# Antibody Fv design against a Sphingobium YciI family protein

Target, a YciI family protein from an unclassified Sphingobium (possibly one domain of it): MFIVSLHYIVDLPTVDSHMDAHVAWLKAGLADGWLLVAGRKVPRDGGILIARGVKADIEAKVATDPFVLNGVAEVTLTQFNPSFVADGLEFLKT

Starting antibody Fv, numbered sequentially along each chain: VH: QVQLVQSGAEVKKPGASVKVSCKASGYTFTEYYMQWVRQAPGQGLEWMGEIYPKSGDTEYTENFKDRVTMTRDTSTSTVYMELSSLRSEDTAVYYCARTLEEKDSGSGFYVWGQGTLVTVSS VL: DIQMTQSPSSLSASVGDRVTITCGASENFYFILNWYQQKPGKAPKLLIYGINNLADGVPSRFSGSGSGTDFTLTISSLQPEDFATYYCQNDDYKYMTFGQGTKVEIK

Every binding verdict came from a prediction of the interface, with structures and outcomes alike computed rather than measured.

1. Heavy-chain Y33R/S105R was predicted to have no real effect on binding. In CDR-H1, Tyr33 had rested against Pro13 on a target helix. Arg33 kept that contact and added a salt bridge to target Asp16. In CDR-H3, Ser105 had grazed Asp16, whereas Arg105 found no consistent partner. The pose shifted, and light-chain Tyr93 traded target Asp16 for Val23. The new charge pair brought no net benefit, so the starting sequence remained the working design.

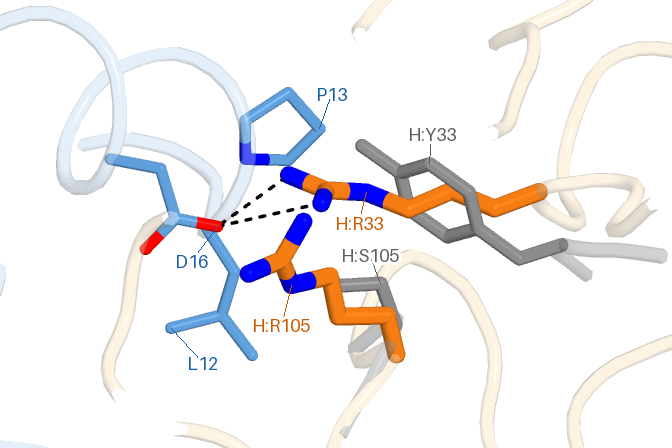
Heavy-chain Y33R/S105R near target Leu12, Pro13 and Asp16, with old side chains in gray, new ones in orange and target residues in blue. The close-ups each come from a single predicted structure, whose polar contacts are dashed; the discussion ignores those that don't recur across predictions.

2. The light chain was altered by D91Y/Y93H, and its modelled grip on the target stayed about as it was. In CDR-L3, Asp91 had made a backbone hydrogen bond with target Arg40, while Tyr91 only brushed target Asp16. Tyr93 had lain against target Asp16 and Met19 and hydrogen-bonded to Asp20. His93 lay against Met19 and Asp20 and kept the hydrogen bond, suggesting that another polar ring could fill the role. The pose moved, and light-chain Tyr30 left target Leu26. Neither mutation was kept.

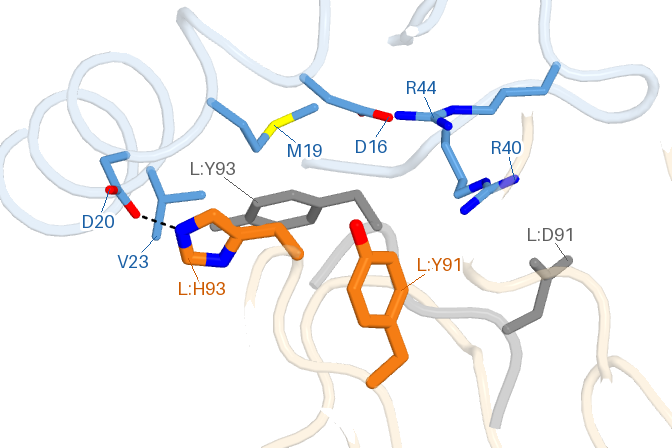
Light-chain D91Y/Y93H beside target Asp16, Met19, Asp20 and Arg40.

3. With light-chain D91T/Y93E, engagement with the target was expected to be impaired. The candidate could not be placed reliably, so its contacts were unknown. Glu93 would have put a negative charge where tyrosine had met target Asp16 and Asp20, making repulsion a plausible cause. A contribution from Thr91, at the position that had bonded to target Arg40, could not be excluded. The pair was dropped.

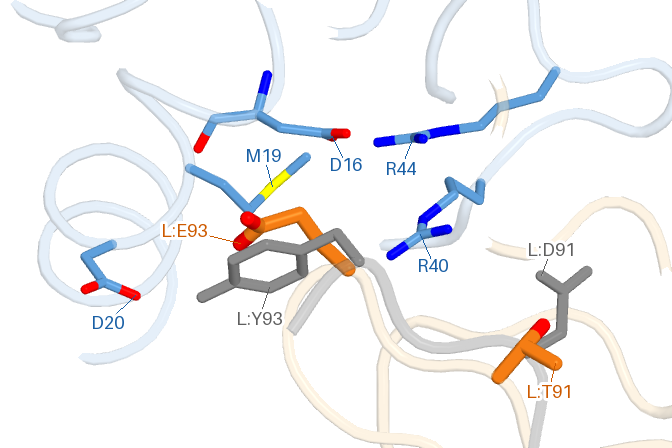
Light-chain D91T/Y93E with target Asp16, Met19, Asp20 and Arg40.

4. Heavy-chain Y52F/K103V weakened predicted binding. Tyr52 in CDR-H2 and Lys103 in CDR-H3 had both leaned on target Pro13. Phenylalanine removed only a hydroxyl, whereas valine replaced a long, flexible, charged side chain with a short, branched one. The second was the larger chemical change, but no dependable pose emerged and the effects could not be separated. The working design was unchanged.

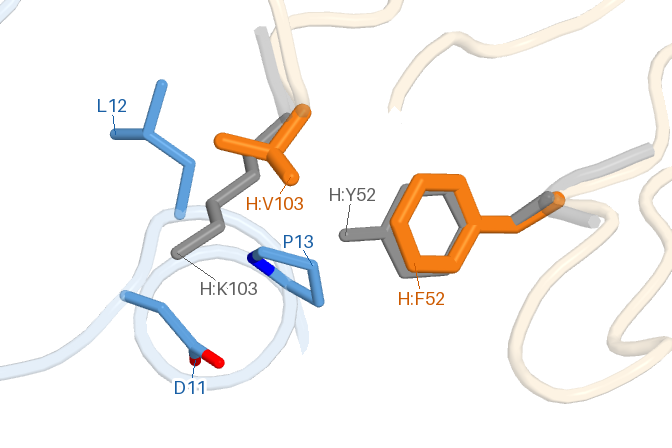
Heavy-chain Y52F/K103V near target Asp11, Leu12 and Pro13.

5. The light chain was altered by F31Y, which left its computed hold essentially unchanged. Neither Phe31 nor Tyr31, in CDR-L1, touched the target consistently. The added hydroxyl apparently had nothing to bond with, and the mutation was not carried forward.

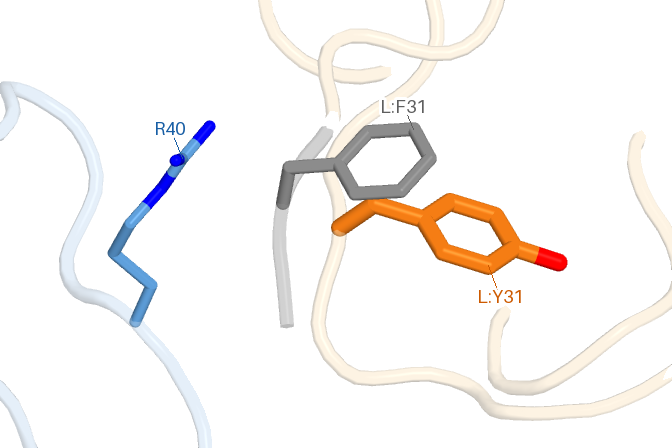
Light-chain F31Y and target Arg40.

6. When the light chain took on F31N/Y93D, the prediction was for poorer engagement. No trustworthy pose was obtained. Phe31 had lacked a regular target partner, while Tyr93 had been hydrogen-bonded to target Asp20. As in candidate 3, an acid at position 93 would have lost the ring and faced like charges. That was the likelier explanation, although Asn31 was not tested alone. Both mutations were discarded.

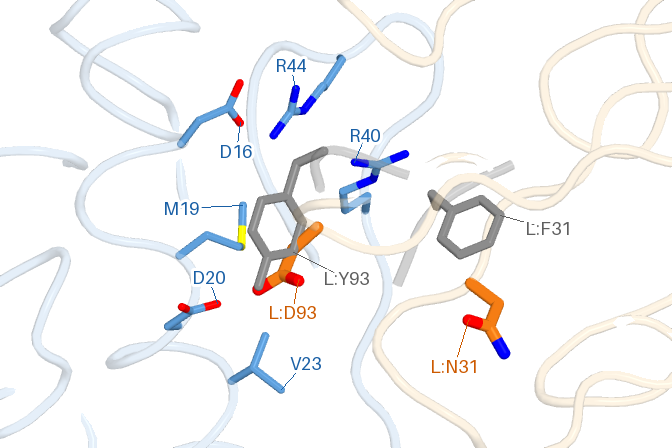
Light-chain F31N/Y93D with target Asp16, Met19, Asp20 and Arg40.

7. Heavy-chain Y52M with light-chain D91E made no appreciable difference to predicted binding. Met52 gave up the contact that tyrosine had made with target Pro13. Glu91, one carbon longer than aspartate, formed a salt bridge with target Arg40 in place of the backbone hydrogen bond. A gain and a loss may have cancelled, or both may have mattered little. The candidate was not adopted.

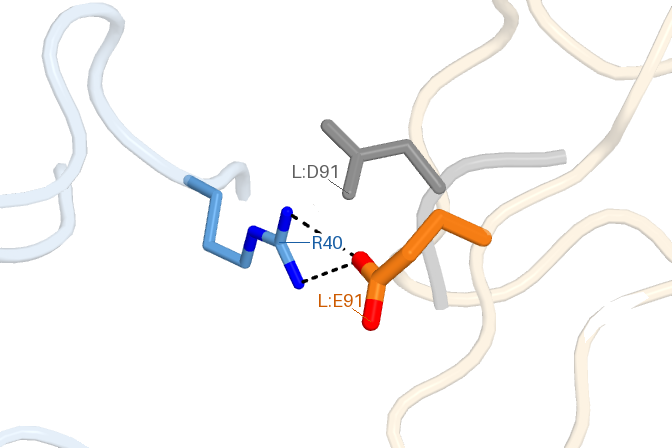
Light-chain D91E beside target Arg40.

8. The light chain was altered by F31I, and its expected grip remained much the same. Like phenylalanine, isoleucine made no lasting target contact, so the ring seemed dispensable in this pose. Elsewhere, light-chain Tyr93 exchanged target Asp16 for Val23. The working design kept Phe31.

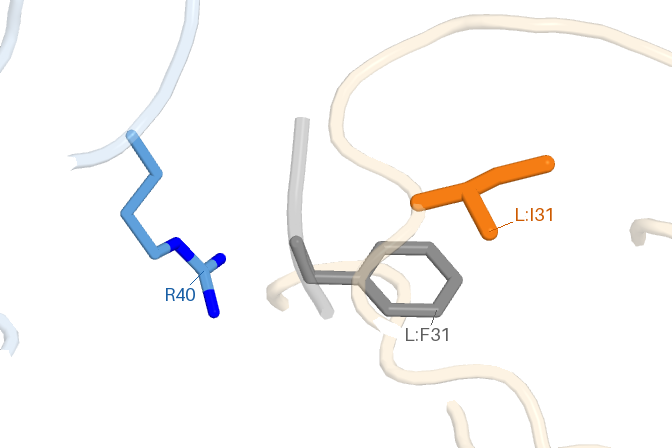
Light-chain F31I and target Arg40.

9. With heavy-chain Y33A, modelled engagement was reduced. Alanine removed the ring that had covered target Pro13, and the complex no longer settled into a credible pose. Arginine had kept the Pro13 contact in candidate 1 with no net loss, so the position seemed to need a side chain large enough to reach the proline, though not necessarily an aromatic one. Tyr33 was retained.

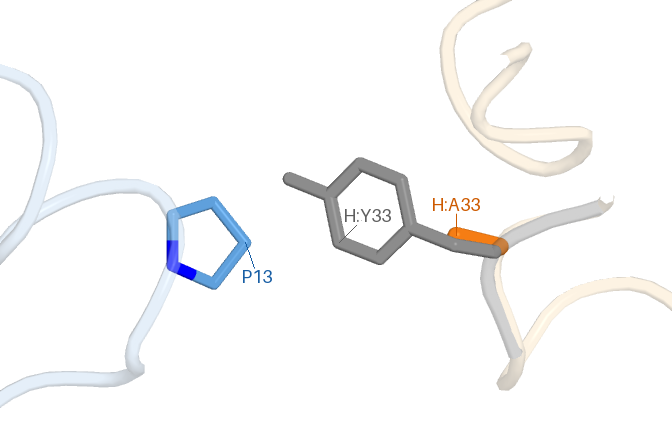
Heavy-chain Y33A near target Pro13, with the variant laid onto the earlier design's pose.

10. Heavy-chain S105K/G106M greatly improved predicted binding. Where Ser105 had only skimmed target Asp16, Lys105 lay against it, bringing a positive charge near the acid, though without a defined salt bridge. Gly106 had made no regular contact, whereas Met106 reached target Arg40 and Arg44, whose long carbon stems can accommodate a nonpolar neighbour.

The light chain also adjusted. Phe29 gained contact with target Leu26, Tyr30 met and hydrogen-bonded to target His22, and Tyr93 left target Asp16. The benefit probably came from this broader fit and could not be assigned to either mutation. Positive charge at heavy-chain 105 was no guarantee, since the arginine in candidate 1 had found no partner. This candidate became the working design.

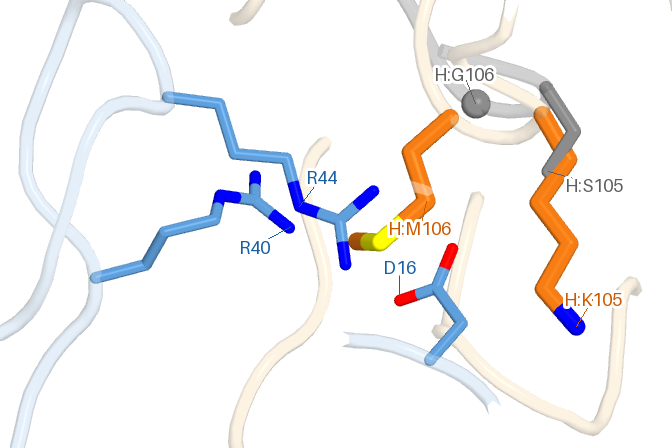
Heavy-chain S105K/G106M with target Asp16, Arg40 and Arg44.

11. The light chain was altered by F31W, and its predicted hold was about equal to that of the new working design. Phe31 had just reached target Arg40, while the larger Trp31 grazed target Val23 instead. Light-chain Phe29 lost target Leu26 and Tyr30 lost target His22, which suggested that those recently gained contacts were not essential. The mutation was set aside.

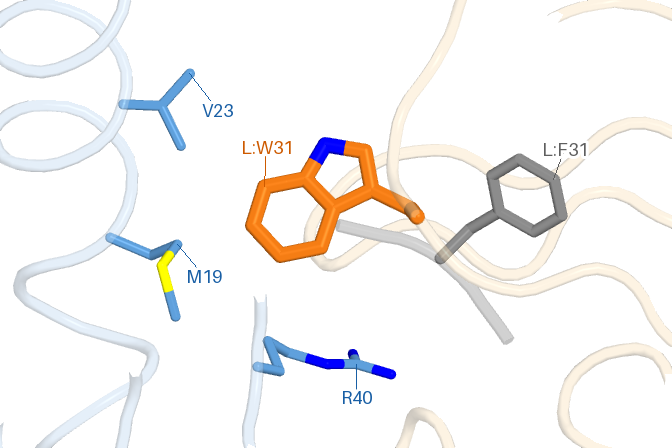
Light-chain F31W near target Met19, Val23 and Arg40.

12. When the heavy chain took on K103Y, its engagement was computed to suffer. Tyr103 kept the lysine's contact with target Pro13 and added Leu12. Across the interface, light-chain Tyr30 gained target Ala38 but lost its contact with Arg40 and its hydrogen bond to His22. That bond had been lost harmlessly in candidate 11, so the contacts did not fully explain the decline. Lysine's flexibility, or its charge near target Asp11, may have mattered more than extra packing. Lys103 stayed.

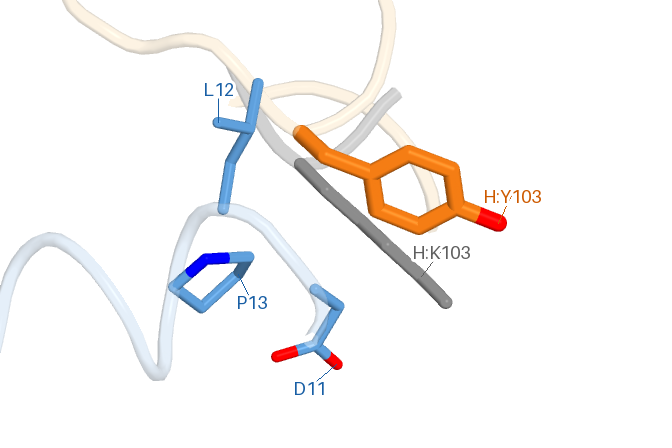
Heavy-chain K103Y beside target Asp11, Leu12 and Pro13.

13. Light-chain F29W/Y93M weakened binding in the prediction. In CDR-L1, Phe29 had covered target Val23, Leu26 and Leu30, while Trp29 met Lys27 and Leu30. Tyr93 had lain along target Met19, Asp20 and Val23. Met93 touched Met19 and Arg40 but could not supply the hydrogen bond to Asp20. Light-chain Tyr30 also lost target His22 and Arg40. Losing the Asp20 bond fitted the earlier results at position 93, although the bulkier Trp29 may have contributed. The pair was not kept.

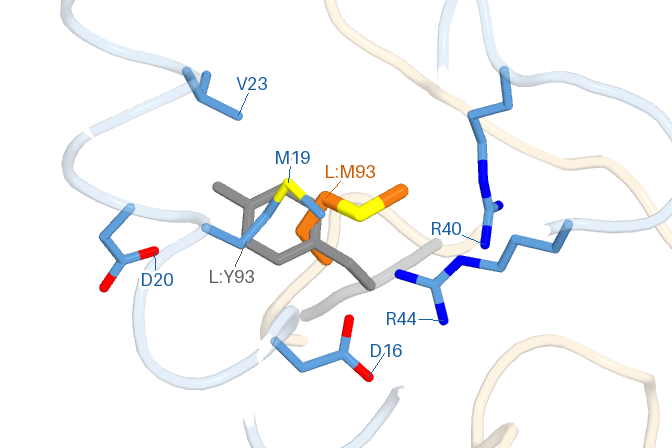
Light-chain Y93M with target Met19, Asp20, Val23 and Arg40.

14. The binder was altered by heavy-chain Y52F and light-chain F29V, and its modelled grip tightened. Phe52 stayed against target Pro13, so that contact did not require a hydroxyl. This also made Val103 the likelier cause of the decline in candidate 4. Val29 gave up the phenylalanine's contacts with target Val23, Leu26 and Leu30, while light-chain Phe31 gained target Met19. Heavy-chain Met106 drew back from target Arg40 and Arg44, and light-chain Tyr30 lost its bond to target His22.

These losses made the gain hard to explain from contacts. A smaller residue at light-chain 29 may have let CDR-L1 settle differently, but neither mutation was isolated. Both entered the working design.

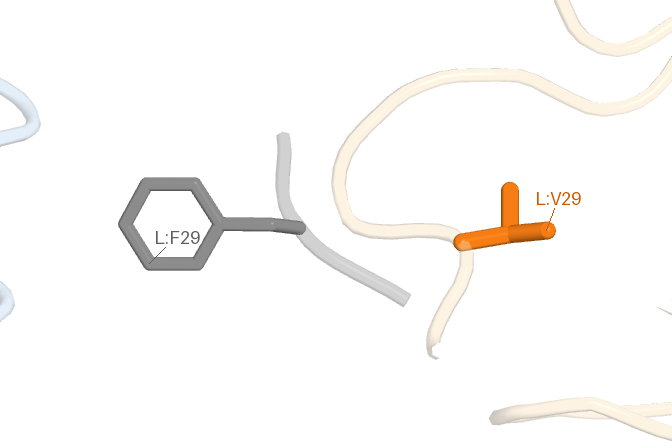
Light-chain F29V, with the old binder laid onto the new pose and no target residue close enough to be drawn.

15. With heavy-chain K103I/M106H, engagement was expected to be severely impaired. Lys103 had rested on target Pro13, and Met106 had only lightly touched target Asp16, Arg40 and Arg44. No reliable pose remained. Isoleucine, like valine and tyrosine before it, removed the charge and flexibility at position 103, but the stiffer, more polar His106 may also have fitted poorly near the arginines. Neither mutation was carried forward.

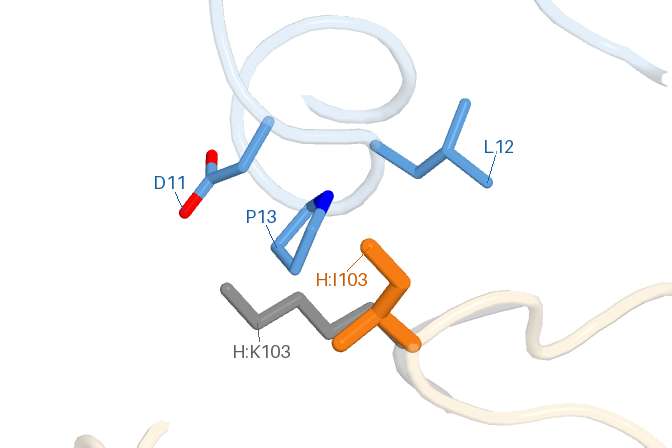
Heavy-chain K103I near target Asp11, Leu12 and Pro13.

16. Light-chain I32D improved predicted binding. In CDR-L1, Ile32 had simply lain against Arg40, on a target strand, whereas Asp32 formed a salt bridge with it. Neighbouring light-chain Phe31 also gained contact with Arg40, including a backbone hydrogen bond. Because the mutation was made alone, the gain could be credited to it, most plausibly through charge pairing and a closer fit of the loop. It was kept.

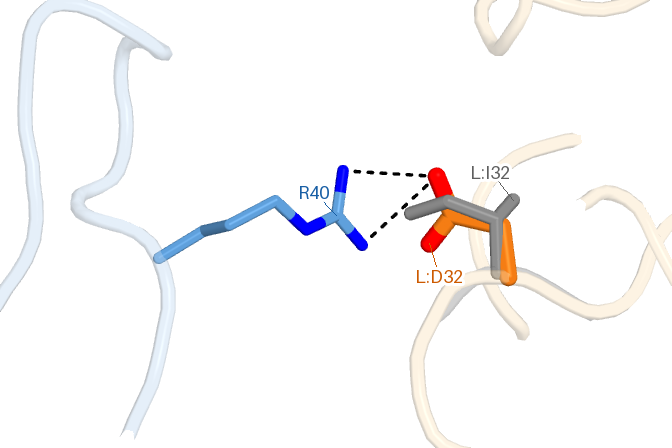
Light-chain I32D beside target Arg40.

Candidate 16 was the best design overall, carrying heavy-chain Y52F/S105K/G106M and light-chain F29V/I32D. It was predicted to bind far better than the starting Fv, although confidence in its modelled interface was only moderate.

Final sequence: VH: QVQLVQSGAEVKKPGASVKVSCKASGYTFTEYYMQWVRQAPGQGLEWMGEIFPKSGDTEYTENFKDRVTMTRDTSTSTVYMELSSLRSEDTAVYYCARTLEEKDKMSGFYVWGQGTLVTVSS VL: DIQMTQSPSSLSASVGDRVTITCGASENVYFDLNWYQQKPGKAPKLLIYGINNLADGVPSRFSGSGSGTDFTLTISSLQPEDFATYYCQNDDYKYMTFGQGTKVEIK

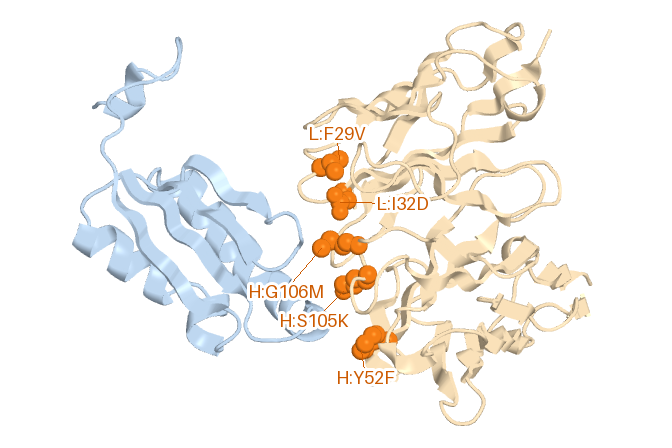
The whole final complex, with the target in pale blue, the binder in pale orange and side chains that differ from the start as orange spheres.

The predictions favored a binder that covered the target's helical surface and complemented its charges. Around target Pro13, that meant a large side chain at heavy-chain 33, an aromatic ring at 52 and lysine at 103. Heavy-chain Asp104 lay against target Leu12 and paired with Arg44, though it was never varied. Heavy-chain Lys105 met target Asp16 and was favored together with Met106.

On the light chain, the predictions favored aspartate at 32, opposite target Arg40, and a ring able to donate a hydrogen bond at 93, facing target Met19, Asp20 and Val23. Light-chain Lys94, also never varied, paired with target Asp20, and Tyr30 rested on target Lys27. Light-chain Phe31 ended against target Met19, Val23 and Arg40, so its earlier tolerance of substitution might no longer hold.

The clearest things to avoid were alanine at heavy-chain 33 and tyrosine at heavy-chain 103. On the evidence of paired mutations, the predictions also disfavored branched nonpolar residues at heavy-chain 103, and acids or methionine at light-chain 93, where the target's Asp20 was best met by a hydrogen-bond donor.